# A nanobody at the surface of a DUF448 protein

An aspartate in a loop of the target sat cradled by the nanobody's CDR2, hydrogen-bonded to its backbone and to a threonine side chain. That target was a DUF448 domain-containing protein from Solirubrobacterales, possibly a single domain of it.

Target sequence: MVVVARSPIRTCVGCRSTHPQNQLVRLAAHEGHVVPDPARALPGRGAYVCGAACLEQAVKRRALPRAFRQKVAIPVDLVESIG

Starting binder sequence: EVQLLESGGGEVQPGGSLRLSCAASGFTIRSYVMSWYRQAPGKQREWVSTILAGGTEFYAESVKGRFTISRDNAKNTLYLQMSSLRAEDTAVYYCATPGVRSPGSGLGRNEAYWGQGTLVTVKP

Modelled complex:
Amino acid sequence: MVVVARSPIRTCVGCRSTHPQNQLVRLAAHEGHVVPDPARALPGRGAYVCGAACLEQAVKRRALPRAFRQKVAIPVDLVESIG
Amino acid sequence: EVQLLESGGGEVQPGGSLRLSCAASGFTIRSYVMSWYRQAPGKQREWVSTILAGGTEFYAESVKGRFTISRDNAKNTLYLQMSSLRAEDTAVYYCATPGVRSPGSGLGRNEAYWGQGTLVTVKP
């Protein structure tokens, strides 16, 4: 039998709505840069967004440094990579 | 449907080089995050490298300076150029396309398609 993992509830840092984790894109911080991590393979604190529009909102609100508790750079192609 | 097929693995001596390929079908890799992972016997799968849609590259510390991720959008193929190979690089290497934007496919935003893997063995 395959045990289905529970999907924790997370808050989108863009729109501030809550969703099951499997409906959100996980972002991780790697060497001071925000990297998409949908496979959840990168260690450390995650930040979650619904998609590209919410990522743009999170950038405008400066929510990502707050979520990661560190300064982070946003790759110029990150938004297009998420959709 | 999305399919990923890795190739290019084999046996090499320490310090040798290999180039892995990942042929993608069912989507155009140009617009997606693409990644390489590896799994050594008895260990958890570990992240190796990621390339973003615009070409930004990230590497795990253990491979930085030795491995290069790239893609050829005309061939719809992802590559991993490996050099200065070490025994600890022995693993099955997988490509993955996390975050595929295909709403009708049934894939969630935290799910990825994986290839079958290609074995790289670095002789002791």
């Amino acid at each position: 039998m395959v045990v289905v993992a529970r999907s924790p509830i997370r808050t989108c840092v863009g729109c501030r709505s809550t969703h099951p984790q499997n409906q959100l894109v996980r972002l991780a911080a790697h060497e001071g840069h925000v990297v998409p991590d949908p496979a959840r393979a990168l260690p450390g604190r995650g930040a979650y967004v619904c998609g590209a529009a919410c990522l743009e909102q999170a950038v405008k609100r400066r929510a990502l440094p707050r979520a990661f508790r560190q300064k982070v750079a946003i790759p110029v192609d990150l938004v297009e990579s998420i959709g | 449907e999305v399919q990923l097929l890795e190739s290019g693995g084999g046996e090499v001596q320490p310090g040798g080089s290999l180039r892995l390929s990942c042929a993608a079908s069912g989507f155009t890799i140009r617009s997606y995050v693409m990644s390489w992972y590896r799994q050594a016997p008895g260990k958890q799968r570990e992240w190796v490298s990621t390339i973003l849609a615009g070409g930004t590259e990230f590497y795990a510390e253990s491979v930085k300076g030795r491995f290069t991720i790239s893609r050829d959008n005309a061939k719809n193929t992802l590559y991993l150029q490996m050099s200065s190979l070490r025994a600890e690089d022995t693993a099955v290497y997988y490509c993955a396309t996390p975050g595929v934007r295909s709403p009708g496919s049934g894939l969630g935003r935290n799910e990825a398609y994986w290839g079958q893997g290609t074995l790289v063995t670095v002789k002791p």

Every structure and outcome here came from computation, with nothing measured at the bench. Each mutant was built on the running best, initially the starting binder, and compared with it, and only improvements were carried forward. Residues are numbered sequentially along each chain, without an antibody numbering scheme.

## The CDR2 flank and a CDR3 arginine

The swap T56V replaced the binder's CDR2 threonine, which hydrogen-bonded to target D77 through both backbone and side chain. It rendered the binder far less potent in predicted binding. The mutant could not be placed reliably on the target. Valine is nearly threonine's shape, with a methyl in place of the hydroxyl, so the hydroxyl's bond to the carboxylate probably mattered.

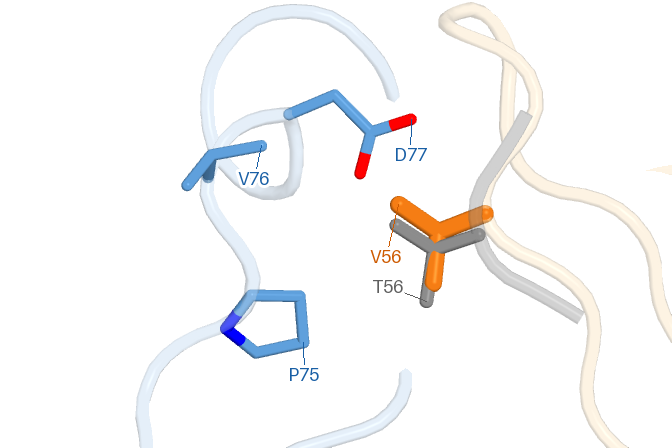
T56V beside target P75, V76 and D77, with the old side chain in gray, the new one in orange and target residues in blue. In every panel, a dashed line is a polar contact in that particular model; the text follows the consensus of the predictions, so the two can differ.

Y59F removed the hydroxyl from a binder tyrosine whose backbone hydrogen-bonded to target H30. If this swap were made, the prediction ran, binding would be about the same. F59 kept the backbone bond, which needs no particular side chain. Binder R109 lost its contacts with target Q23 and I82, apparently at little cost.

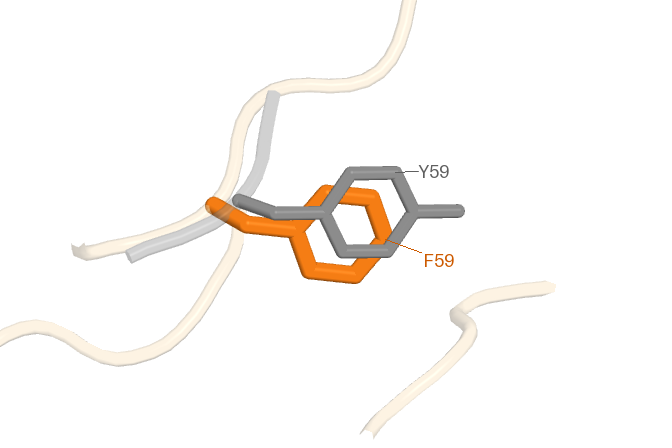
Y59F, with no target residue near enough to be drawn.

R109I changed that CDR3 arginine, which lay against target Q23 and V25 and hydrogen-bonded to the backbone of C50 and I82. Following the swap, the binder was expected to hold about as tightly as the running best. I109 only grazed target P38, A39 and R40, suggesting that the arginine's contacts had brought little net benefit in this design.

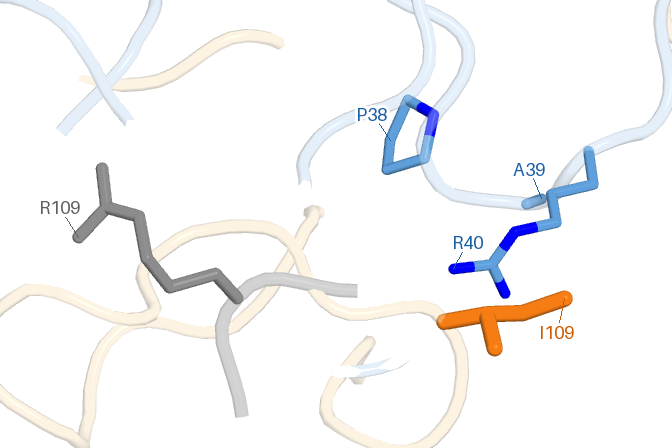
R109I near target P38, A39 and R40, with the old binder superimposed on the new pose.

## The CDR2 face

L52W enlarged a binder leucine that nestled among target P36, P75, D77 and S81. The computed effect on binding was strongly negative. No dependable arrangement of the complex emerged. Tryptophan is also hydrophobic, but its broad, rigid rings were probably too large for the space beside the prolines.

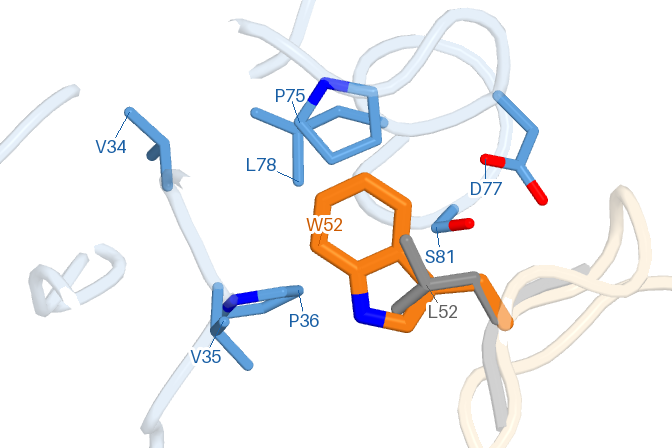
L52W superimposed on the earlier pose, among target residues including P36, P75, D77 and S81.

L52D put a carboxylate where the same leucine had met the target's prolines and D77. With it in place, predicted binding fell steeply, and the binder's position became uncertain. Aspartate is close to leucine in size, but it would pay to shed water beside the proline rings and would probably repel target D77.

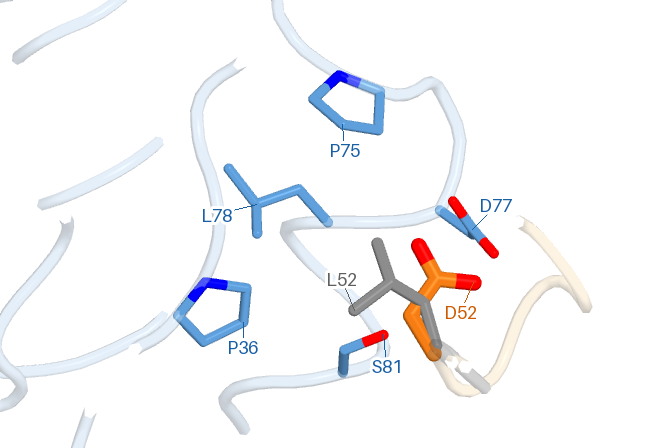
L52D superimposed on the earlier pose, beside target P36, P75, D77, L78 and S81.

F58Y added a hydroxyl to the binder ring that rested on target H30, H33 and V35. This made the nanobody a much weaker binder in the prediction, with no trustworthy bound structure. The ring's tip may have lacked either room for a hydroxyl or a partner to hydrogen-bond with it.

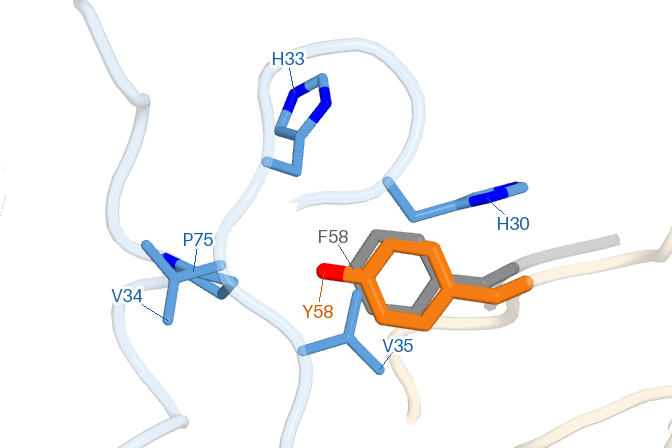
F58Y beside target H30, H33, V34, V35 and P75.

L52I rearranged the carbons of the binder leucine lying against target P36, P75, D77 and S81. Were it made, binding would be expected to suffer badly. The new contacts could not be established. Isoleucine matches leucine in volume and greasiness but branches closer to the backbone, so this position appeared to select for shape as well.

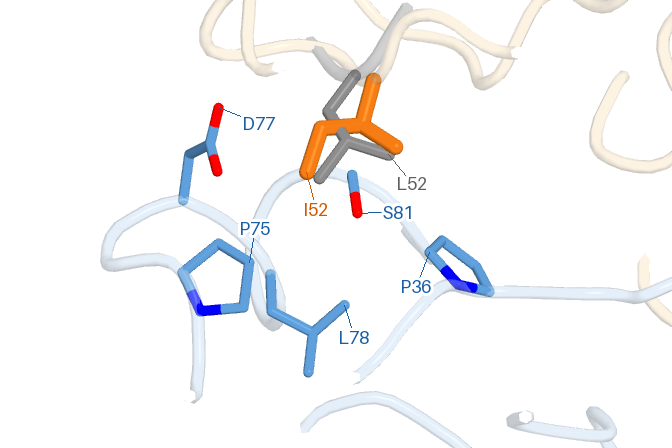
L52I among target P36, P75, D77, L78 and S81.

G55H gave a side chain to a binder glycine whose backbone hydrogen-bonded to target D77. After this swap, the binder was predicted to bind less tightly, and its placement was unreliable. Glycine can adopt backbone angles that strain other residues, and the turn around the aspartate may have needed that freedom.

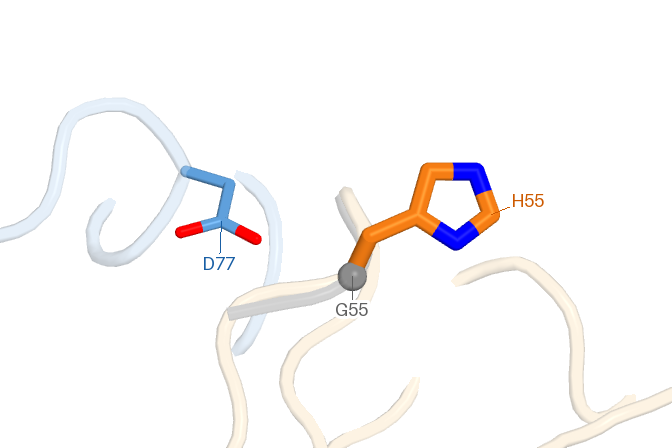
G55H beside target D77.

L52S put a small polar residue in place of the binder leucine that reached target P36 and P75. The modelled effect was heavily negative, and no convincing complex formed. Serine would probably leave the nonpolar proline surfaces uncovered, again suggesting a need for leucine's particular fit.

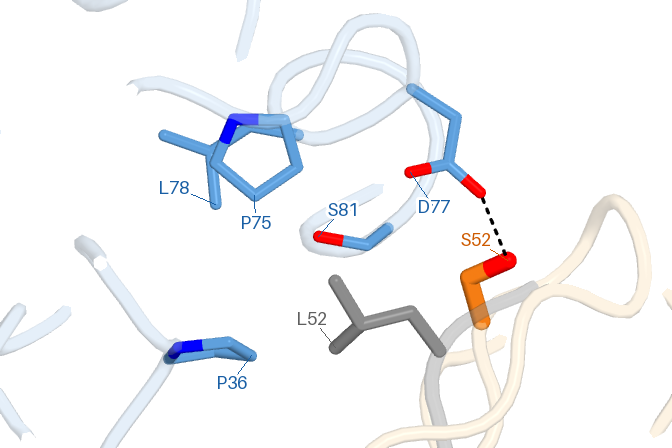
L52S among target P36, P75, D77, L78 and S81.

T56Y exchanged the binder threonine bonded to target D77 for another hydroxyl-bearing residue. With tyrosine there, computed binding dropped sharply. The complex was too uncertain to read contacts from. Tyrosine holds its hydroxyl far from the backbone, so this mutant and T56V together suggested that the aspartate needed a hydroxyl at threonine's short reach.

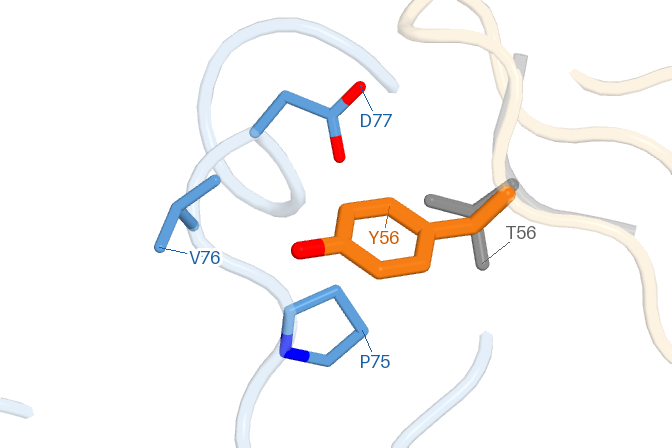
T56Y beside target P75, V76 and D77.

## CDR3 and the surface around target P38

P98F replaced a proline in the binder's CDR3 that touched target P38. The swap rendered the binder far more potent in predicted binding, and this mutant became the running best. F98 covered both P38 and A39 of the target, while binder R109 gave up its contacts with target Q23, V25 and C50. Aromatic faces sit well against proline rings, which may explain the gain, although releasing the binder proline's backbone constraint could also have helped.

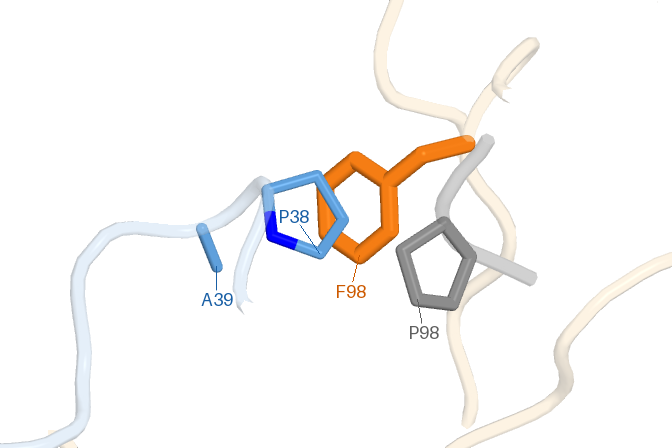
P98F beside target P38 and A39.

R101Y, made with F98 retained, changed a CDR3 arginine that had no consistent contact with the target. If it were made, binding would be expected to improve, so the mutant carrying both swaps became the running best. Y101 lay against target P36, P38, S81 and I82. Binder R109 regained its bond to the backbone of target C50, and binder L52 lost touch with target S81. The tyrosine probably helped by bridging separate stretches of the target chain from a previously idle position.

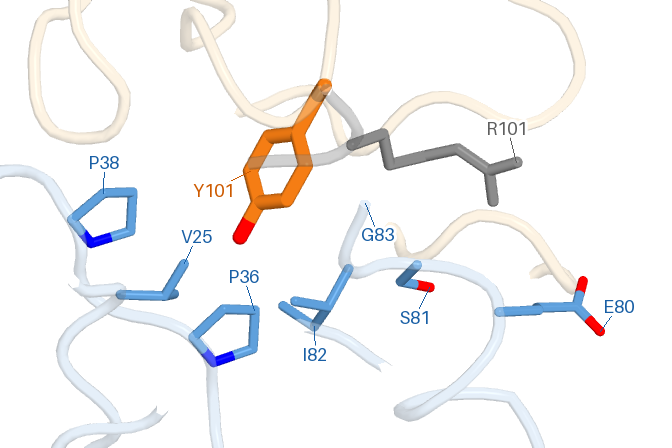
R101Y among target residues including P36, P38, S81 and I82.

F98L substituted an aliphatic side chain for the binder ring covering target P38 and A39. With leucine in place, predicted binding fell far below that of the running best. L98 reached only P38. Binder V100 lost a contact with target V25 and binder Y101 lost target P38, although binder N110 picked up target L24. The phenylalanine may therefore have organized its CDR3 neighbors as well as touching the target itself.

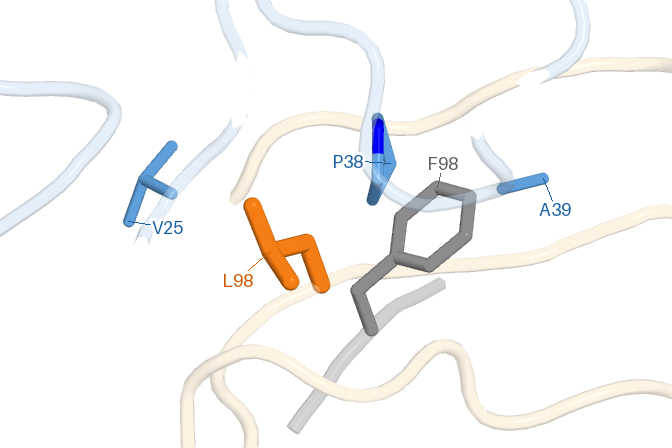
F98L beside target V25, P38 and A39.

## Polar contacts in CDR2 and CDR3

G54L added bulk at a binder glycine whose backbone hydrogen-bonded to target D77. Its effect on computed binding was strongly negative. L54 kept that bond and added packing against target D77 and E80, while binder L52 lost a contact with target L78. These contacts alone did not explain so large a drop. Strain in the turn, or a greasy group shielding carboxylates from water, might have contributed.

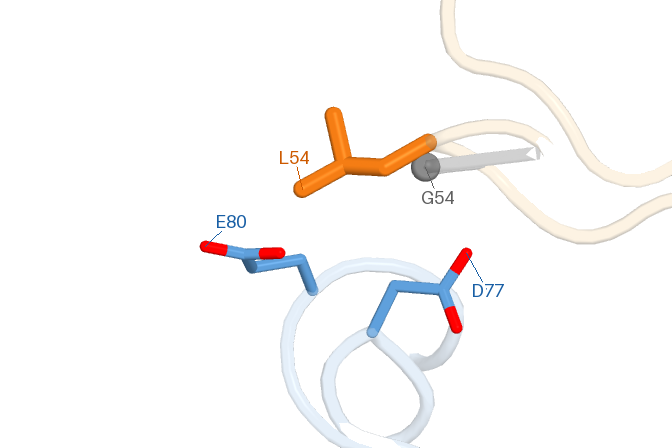
G54L beside target D77 and E80.

R109D reversed the charge of the binder arginine, which by then hydrogen-bonded to the backbone of target C50 and G83. With aspartate there, modelled binding fell a long way. D109 touched target N22 instead. Binder V100 and Y101 lost target V25 and P38, respectively, while binder L52 regained target S81. Since isoleucine had been tolerated, albeit in the starting binder, introducing a negative charge may have mattered more than losing the arginine.

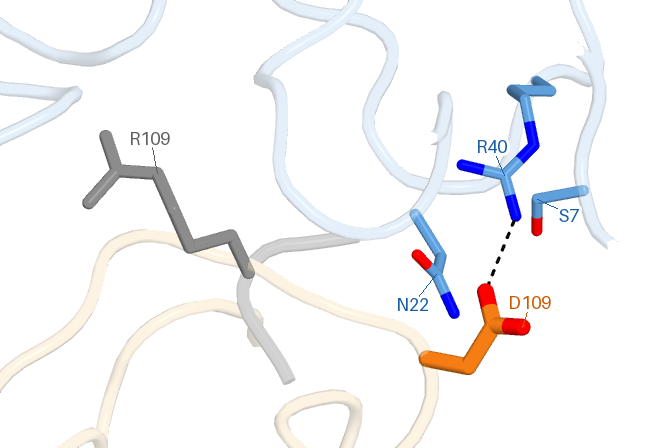
R109D near target S7, N22 and R40, with the old binder superimposed on the new pose.

## Nonpolar contacts in CDR2 and CDR3

L52I was then made in the design carrying F98 and Y101, where the binder leucine touched target P36, P75, D77 and L78. It left the binder far less potent in the prediction, again without a reliable placement. The added CDR3 contacts apparently could not compensate for a differently branched side chain in CDR2.

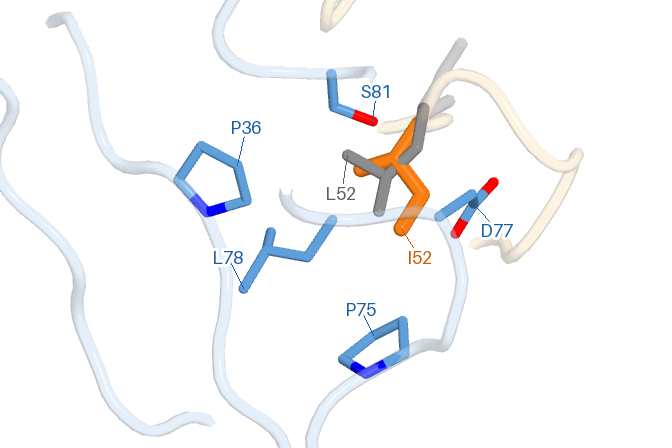
L52I beside target P36, P75, D77, L78 and S81.

F98G removed the binder side chain that covered target P38 and A39. If this swap were made, predicted binding would be compromised, though less severely than with leucine. G98 only brushed P38, and binder Y37, L52 and V100 lost target A39, L78 and V25, respectively. In return, binder V33 gained target P36 and P38, and the backbone of binder N110 bonded to target R40. Glycine may have let the interface resettle in a way leucine did not, without making up for the ring.

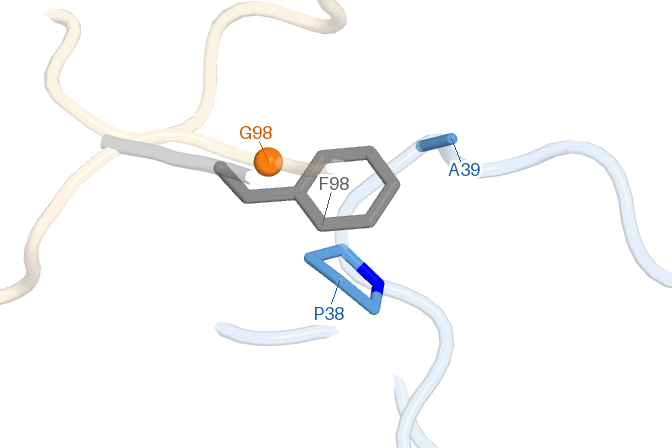
F98G beside target P38 and A39.

F58K placed a flexible, charged chain where the binder ring now rested on target H33, V35 and P75. Following the swap, the binder was expected to bind far less tightly, and no credible bound arrangement was found. Lysine, like tyrosine, brought a polar tip to a patch that seemed to prefer a plain hydrocarbon ring.

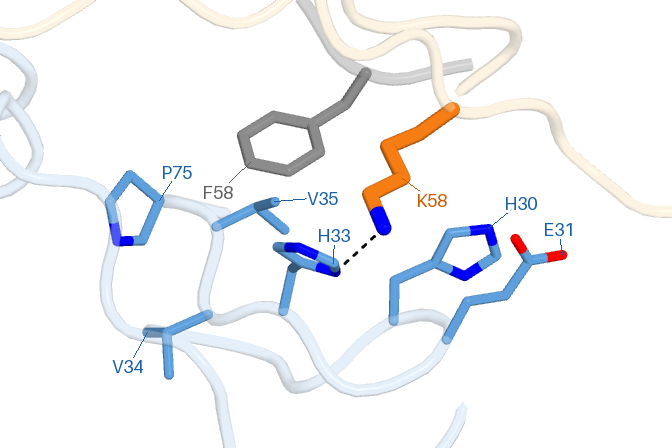
F58K among target residues including H30, H33, V35 and P75.

## The whole interface

The best design overall carried P98F and R101Y. Its predicted binding was far better than that of the starting binder, and its interface was modelled with confidence.

Final binder sequence: EVQLLESGGGEVQPGGSLRLSCAASGFTIRSYVMSWYRQAPGKQREWVSTILAGGTEFYAESVKGRFTISRDNAKNTLYLQMSSLRAEDTAVYYCATFGVYSPGSGLGRNEAYWGQGTLVTVKP

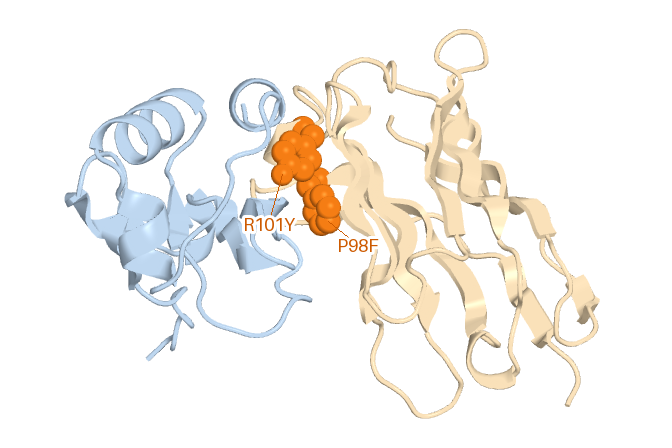
The whole final complex, with the target in pale blue, the binder in pale orange and the side chains from P98F and R101Y as orange spheres.

The predictions favored a binder whose CDR2 fitted closely around target D77, with glycines at 54 and 55 and threonine's short hydroxyl at 56. Beside that turn, they favored leucine at binder position 52 against target P36 and P75, and phenylalanine at 58 against target H33 and V35. In CDR3, they favored aromatic rings: binder F98 over target P38 and A39, and binder Y101 spanning target P36, P38, S81 and I82.

The tyrosine hydroxyl at binder position 59 and the arginine at 109 appeared dispensable, at least in the starting design. The changes to avoid, by these predictions, were bulky side chains in the glycine turn, a missing or displaced hydroxyl at 56, polar tips at 58, loss of the aromatic ring at 98, aspartate at 109, and altered size, polarity or even branching at 52.